Nanobody mutations against a DUF4189 domain-containing protein

The target is a DUF4189 domain-containing protein from Notoacmeibacter sp.

Target sequence: MKTGLLKSAFVCCMLATGLAGITPAFAQDYYGAIAYSPERGAWGWAKDYQSQDEAEDRAMEECEQRSDGTECRVATWFRNGCGSLASGPNGWGADWGNSDWEAATKAMERCSEHSKDCKVKEKICVQQ

Starting nanobody, numbered sequentially along the chain: QVQLVESGGGLVQAGGSLRLSCTASGYISNTIINAWYRQAPGKERELVAAILSPDYTYYADSVKGRFTISRDNTKNTVSLQMDSLKPEDTAVYYCNAQSTSGGTFIIRRFWGQGTQVTVSS

A model of the two together, with the target as the first chain:
């Protein structure tokens, strides 16, 4: 089990001179993933999870439901960005980027290194 | 060997329209992406619009809602309809294609020579 969750609790207590205390805002990472079954042509995705492991597990669960529980693998995961899946008759590709277009373009390039007639099947962006 | 050829550029007043077209001089196998880039004097070339499928297109923020990219697979033609043109759209516009070669699936990129678009105030 990987610990992809970073927990940071910061409580700042200031000596009061009649002013309300100041608390820092937390920056949160958002994770997503796409899982794919090439033999079944099925996929699942997850977004806006706080860890890579949770996003991958959810994407795998969704893929397995759609592929009758077989032959899914994590195709890509991403943090604070977008992921994409492309497939064709003889291959597939997945990748990620800072925008849905970047992710889709890279997924198509990876697919097209192995197959003709590749098409984008999915693109998912996390919040933020 | 194979070259992309742009047409449809020219001089137009602000608020007007132009339609650019791009055709290949020969066969290009397994085209993945068709795109239009532009380069104004003294600036770097920038991506303006691109198409992977009719339902999957990209537009730079500066042209969204004004420009439309389309692909006609029967004529092997890629077009850029440019409406509501502004002086800031003045540039040389280049057609681009990204494809794979046959049995090796090596990605190849093709460029046109460019067509001038000038938008007067």
């Amino acid at each position: 089990m990987k610990t992809g969750l970073l927990k940071s609790a910061f409580v700042c207590c200031m000596l009061a001179t009649g002013l309300a205390g100041i608390t820092p805002a937390f920056a949160q990472d958002y994770y997503g993933a796409i899982a794919y079954s090439p033999e079944r042509g099925a996929w699942g995705w997850a977004k806006d999870y706080q860890s890579q492991d949770e996003a991958e597990d959810r994407a795998m669960e969704e893929c397995e439901q759609r592929s009758d529980g077989t032959e899914c693998r994590v195709a890509t995961w991403f943090r604070n960005g977008c992921g994409s899946l492309a497939s064709g008759p003889n291959g597939w590709g997945a990748d990620w980027g800072n925008s849905d277009w970047e992710a889709a373009t890279k997924a198509m390039e990876r697919c097209s290194e192995h197959s003709k007639d590749c098409k984008v099947k999915e693109k998912i962006c996390v919040q933020q | 060997q194979v070259q992309l050829v742009e047409s449809g550029g020219g001089l137009v007043q602000a608020g007007g329209s132009l339609r650019l077209s791009c055709t290949a001089s020969g066969y290009i196998s397994n085209t993945i992406i068709n795109a239009w880039y532009r380069q104004a004097p003294g600036k770097e070339r920038e991506l303006v619009a691109a198409i992977l499928s009719p339902d999957y297109t990209y537009y730079a923020d500066s042209v969204k809602g004004r420009f439309t990219i389309s692909r006609d697979n029967t004529k092997n033609t890629v077009s850029l309809q440019m409406d509501s043109l502004k002086p800031e759209d003045t540039a040389v516009y280049y057609c681009n294609a990204q494809s794979t070669s046959g049995g090796t699936f090596i990605i190849r990129r093709f460029w046109g020579q460019g067509t001038q678009v000038t938008v007067s105030s």

All structures and effects on binding described here are computer predictions, and none has been measured.

Trial 1. Problem: What does A50M in the binder's CDR2 do? Solution: Predicted binding is reduced. A50 sits against target W101, whereas the methionine variant has no reliable docked structure. A long side chain may not fit so close to the tryptophan ring. The starting design remains the parent sequence.

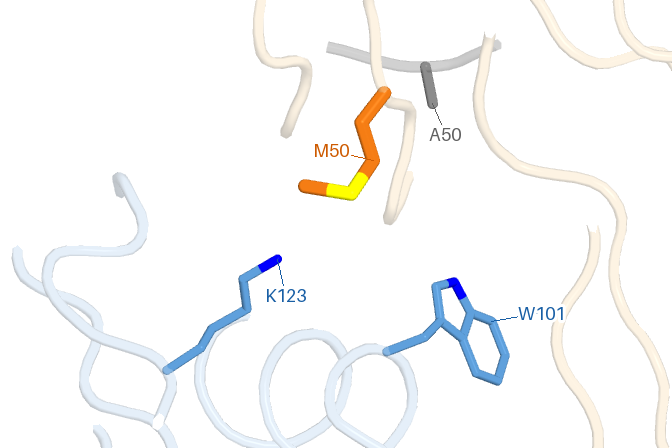
A50M near target W101 and K123, with the old side chain in gray, the new one in orange and target residues in blue. Each close-up shows one of several predicted models, with close polar atoms joined by dashes; a bond that most other predictions lack is treated as absent in the text.

Trial 2. Problem: How does the binder respond to S29Y in CDR1 together with Y56L in CDR2? Solution: The pair is predicted to boost binding greatly. S29 makes no consistent contact, while Y29 lies against target K116, whose long aliphatic stem can support an aromatic ring. L56 keeps the tyrosine's contacts with target V120 and K123, using a smaller, wholly nonpolar side chain. Either mutation or both could be responsible, and both enter the parent sequence.

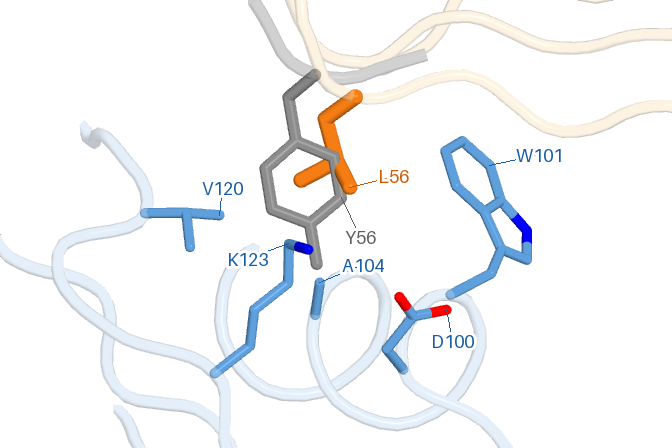
Y56L with target D100, W101, A104, V120 and K123.

Trial 3. Problem: What follows from combining A50G in CDR2 with F105E in CDR3? Solution: Together they are predicted to impair binding. G50 only grazes target W101. The binder's F105 spans target E113, H114, S115 and K116, but glutamate retains only E113, a residue of like charge. Binder N30 also loses target K116, although I33 gains target W101 and L52 gains target T105. Lost packing at either mutated site could explain the result. Neither mutation is kept.

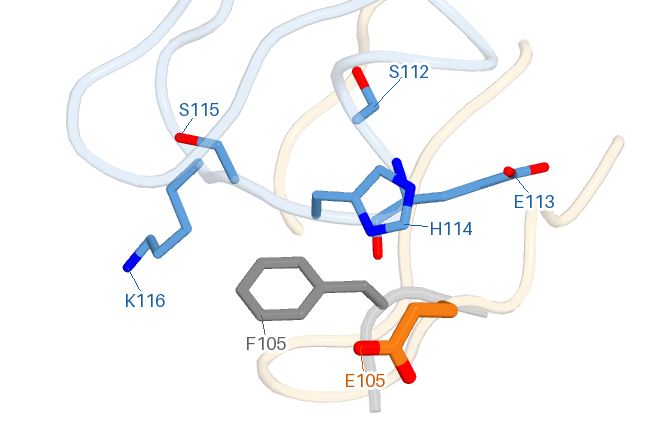
F105E beside target residues S112 through K116.

Trial 4. Problem: What is the effect of I33L in CDR1? Solution: Predicted binding is improved. I33 touches target T105, while L33 meets target W101 instead. Leucine branches farther from the backbone, which may place its methyl groups better against the broad indole ring. Elsewhere, binder I107 gains contact with target E109, and binder T100 loses target S112. I33L joins the parent sequence.

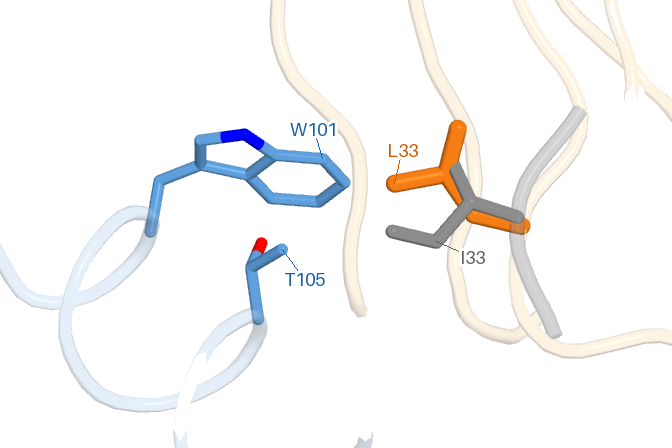
I33L with target W101 and T105.

Trial 5. Problem: What happens with P54D in CDR2? Solution: Predicted binding is essentially unchanged. P54 has no regular partner, whereas D54 rests against target K119 and hydrogen-bonds to the backbone of target V120. Binder T100 regains target S112, and binder R109 forms a salt bridge with target E109. However, binder I32, L33 and L52 lose target M108, W101 and A104, respectively. The polar gains may simply offset the lost hydrophobic packing. The parent sequence keeps proline.

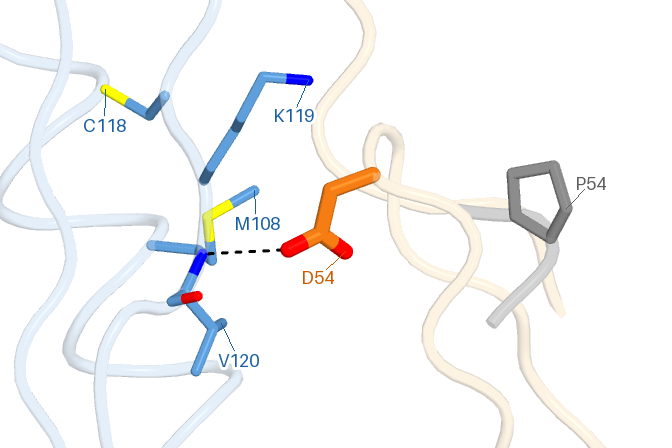
P54D with target M108, C118, K119 and V120, the old binder superimposed on the new pose.

Trial 6. Problem: How does I32V in CDR1 fare? Solution: It is predicted to diminish binding sharply. I32 nestles against M108 and S112 on a target helix, and with valine no dependable pose emerges. Valine is only one carbon smaller, suggesting that the full reach of isoleucine matters here. The mutation is discarded.

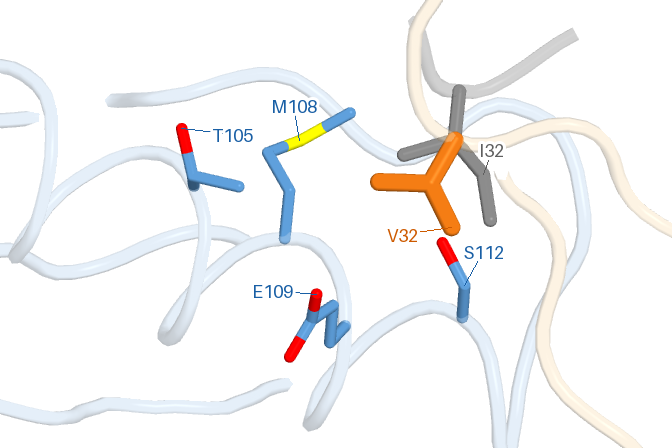
I32V with target T105, M108, E109 and S112.

Trial 7. Problem: What does I32S do at the same position? Solution: Predicted binding is greatly reduced, and the binder's placement is again uncertain. Serine is short and polar, so it probably cannot replace the nonpolar surface that isoleucine presents to target M108 and S112. The parent sequence retains I32.

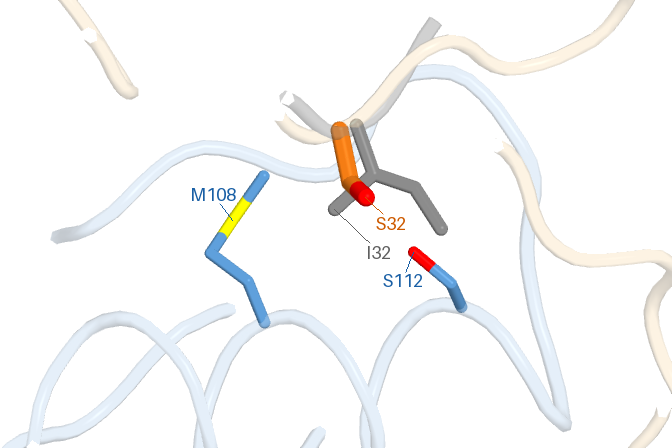
I32S with target M108 and S112.

Trial 8. Problem: What comes of I51V in CDR2? Solution: This mutation is predicted to improve binding. Both side chains merely brush target W101, so direct contact does not explain the gain. Elsewhere, binder P54 settles against target K119, binder T100 meets target S112, and binder R109 forms its salt bridge with target E109. The smaller residue may subtly change how the loops sit. I51V is carried into the parent sequence.

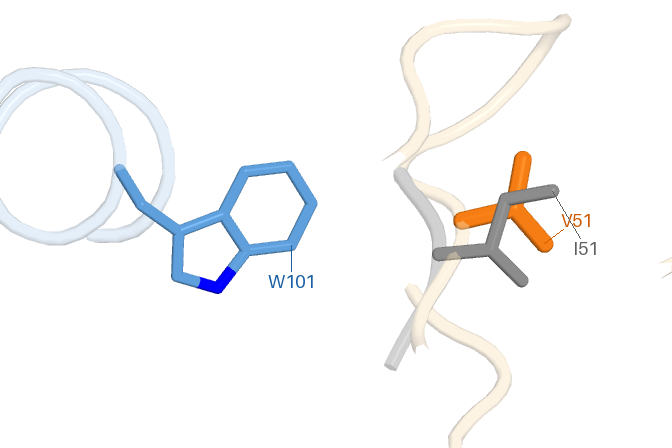
I51V near target W101.

Trial 9. Problem: What is the result of S53L in CDR2? Solution: Predicted binding stays about the same. Serine and leucine alike have only marginal contact with target M108, C118 and K119, so the added hydrophobic bulk apparently finds little to cover. The parent sequence keeps S53.

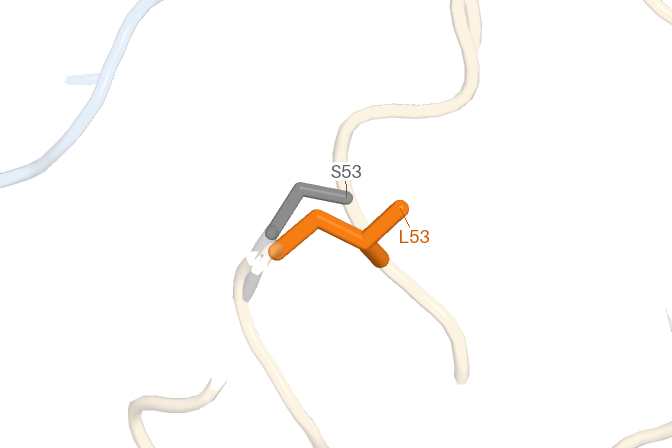
S53L, with no target residue close enough to be drawn.

Trial 10. Problem: How does I32V behave now that the parent sequence includes V51? Solution: It is again predicted to impair binding severely. This time there is a pose to inspect: V32 holds target M108 but no longer reaches S112, and binder P54 loses target K119. This supports the inference that position 32 needs enough length to span both helix residues. Isoleucine stays.

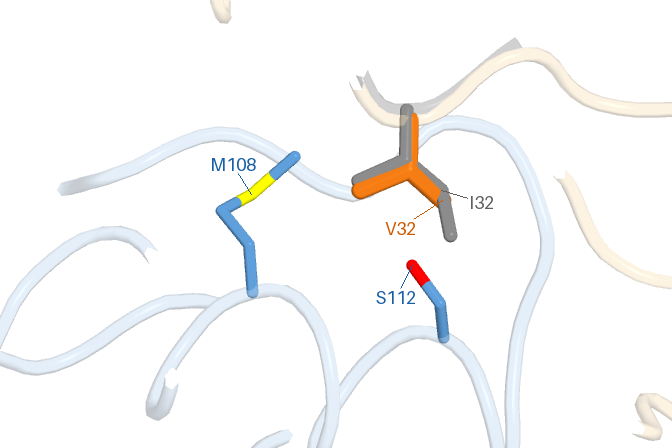
I32V with target M108 and S112.

Trial 11. Problem: What does L52F in CDR2 change? Solution: Predicted binding is strongly reduced. F52 keeps leucine's contacts with target W101, A104, T105 and M108 and adds V120, while binder L47 picks up target W101. Yet binder P54 loses target K119, L56 loses target W101, and Q98 loses its hydrogen bond to target E109. The larger, rigid ring may fill this spot at the cost of shifting the surrounding interface. L52 is retained.

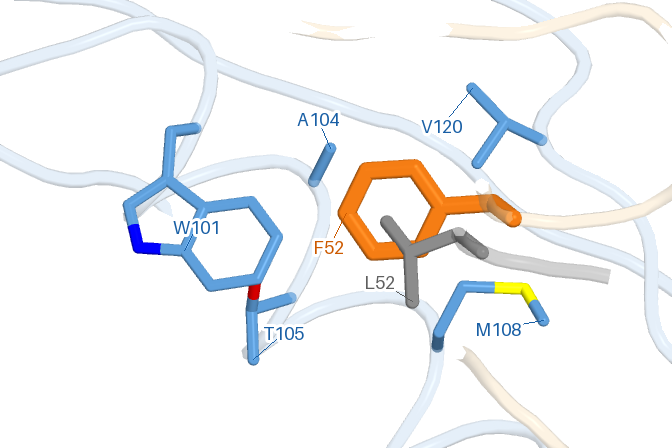
L52F among target W101, A104, T105, M108 and V120.

Trial 12. Problem: How does Y29N in CDR1 affect the design? Solution: It is predicted to diminish binding markedly. In the current parent sequence Y29 only skims target K116, yet the asparagine variant cannot be placed with confidence. So light a contact does not explain the size of the loss, though the ring might help shape CDR1. The mutation is dropped.

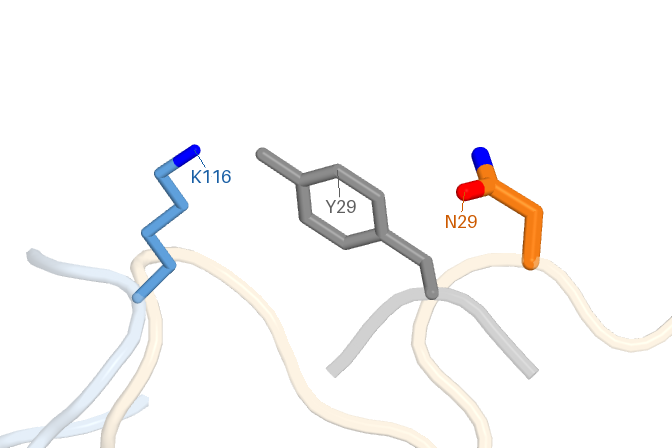
Y29N near target K116, the variant superimposed on the earlier design's pose.

Trial 13. Problem: What follows from I107G in CDR3? Solution: Predicted binding is reduced by a wide margin. I107 has just a glancing contact with target E109 and E113, but glycine leaves no well-defined complex. The contacts say little about why. Removing the side chain and freeing the backbone could loosen CDR3. The parent sequence keeps I107.

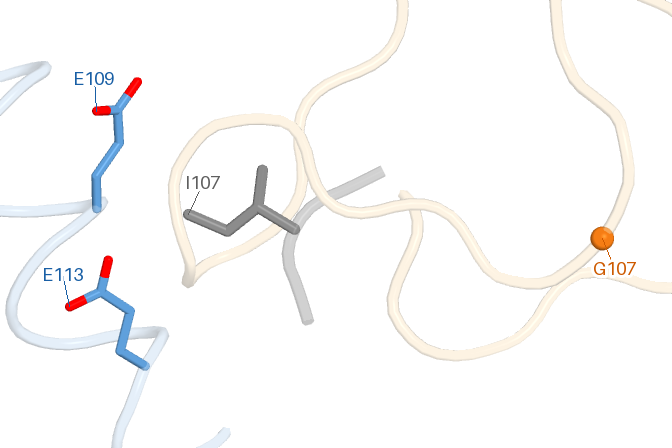
I107G near target E109 and E113, the variant superimposed on the earlier design's pose.

Trial 14. Problem: What is the effect of P54V in CDR2? Solution: Valine is predicted to impair binding substantially. P54 now leans on target K119, whereas V54 has no lasting contact, and binder L56 loses target W101. Aspartate was tolerated here in an earlier parent sequence, so proline is not the only option. Proline and aspartate both suit tight turns, which β-branched valine may distort. P54 stays.

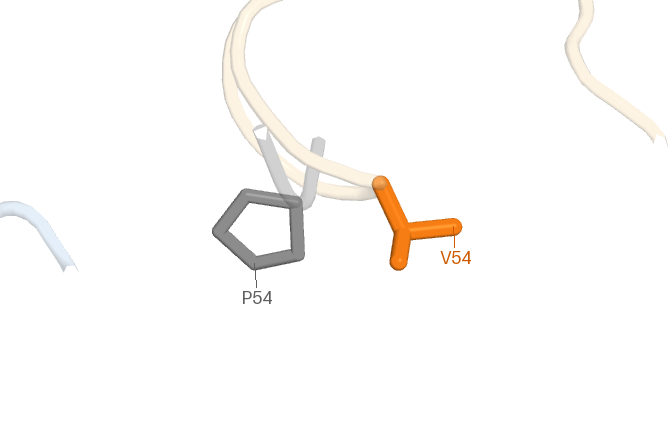
P54V, the old binder superimposed on the new pose, with no target residue close enough to be drawn.

Trial 15. Problem: What do Y58H in CDR2 and G102S in CDR3 do together? Solution: Predicted binding is largely unchanged. Histidine, like tyrosine, offers a flat ring to target W101, and neither glycine nor serine at binder position 102 engages the target consistently. Binder F105 loses target K116 with little apparent cost. Neither mutation is adopted.

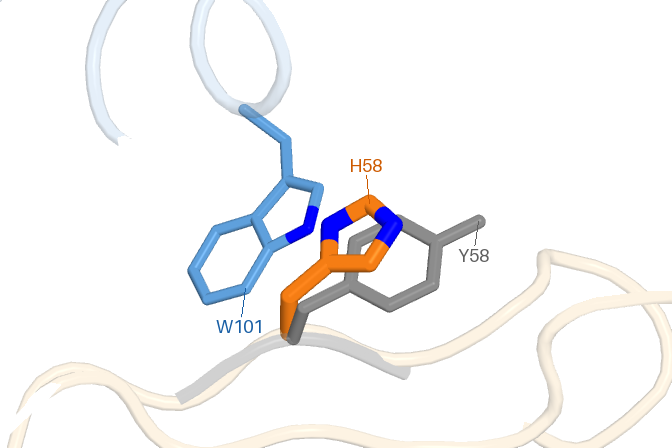
Y58H beside target W101.

Trial 16. Problem: What happens when I32V in CDR1 is paired with F105G in CDR3? Solution: The pair is predicted to diminish binding greatly. V32 again holds target M108 without S112. G105 gives up the ring's coverage of target E113 through K116 and scarcely reaches E113. Binder N30 gains a hydrogen bond to the backbone of target S112, but L56 loses target W101, and both Q98 and R109 lose target E109. Since I32V alone causes a large predicted loss, the share due to F105G is unknown. The parent sequence stands.

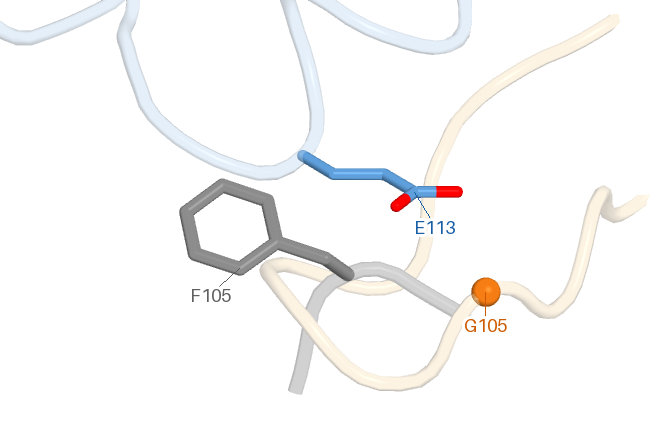
F105G near target E113, the old binder superimposed on the new pose.

The best design overall comes from trial 8 and carries S29Y, I33L, I51V and Y56L. Its predicted binding is greatly improved over the start, and its modelled interface is moderately confident.

Final sequence: QVQLVESGGGLVQAGGSLRLSCTASGYIYNTILNAWYRQAPGKERELVAAVLSPDLTYYADSVKGRFTISRDNTKNTVSLQMDSLKPEDTAVYYCNAQSTSGGTFIIRRFWGQGTQVTVSS

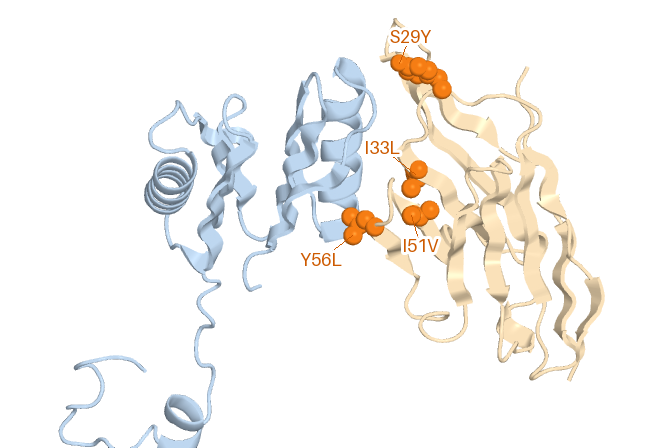
The final complex, with the target in pale blue, the binder in pale orange and the side chains that differ from the start as orange spheres.

The predictions favor closely fitted hydrophobic packing on the target helix running from W101 toward S112. Target W101 is surrounded by binder L33, A50, L52, L56 and Y58, where leucine is preferred to isoleucine at 33, alanine suits 50, and histidine appears tolerable at 58. Binder position 32 needs isoleucine's reach across target M108 and S112, and leucine at 52 fits target W101, A104, T105 and M108.

Around this core, binder P54 and L56 cover the target strand at K119, V120 and K123. Binder N30 hydrogen-bonds to the backbone of target D117, and Q98 and R109 supply polar partners for target E109. The ring of binder F105 covers target E113 through K116, although its contribution is never isolated. The predictions also favor binder Y29, V51 and I107, despite their sparse direct contact. They disfavor extra bulk at binder positions 50 and 52, shorter side chains at 32, asparagine at 29, valine at 54 and glycine at 107.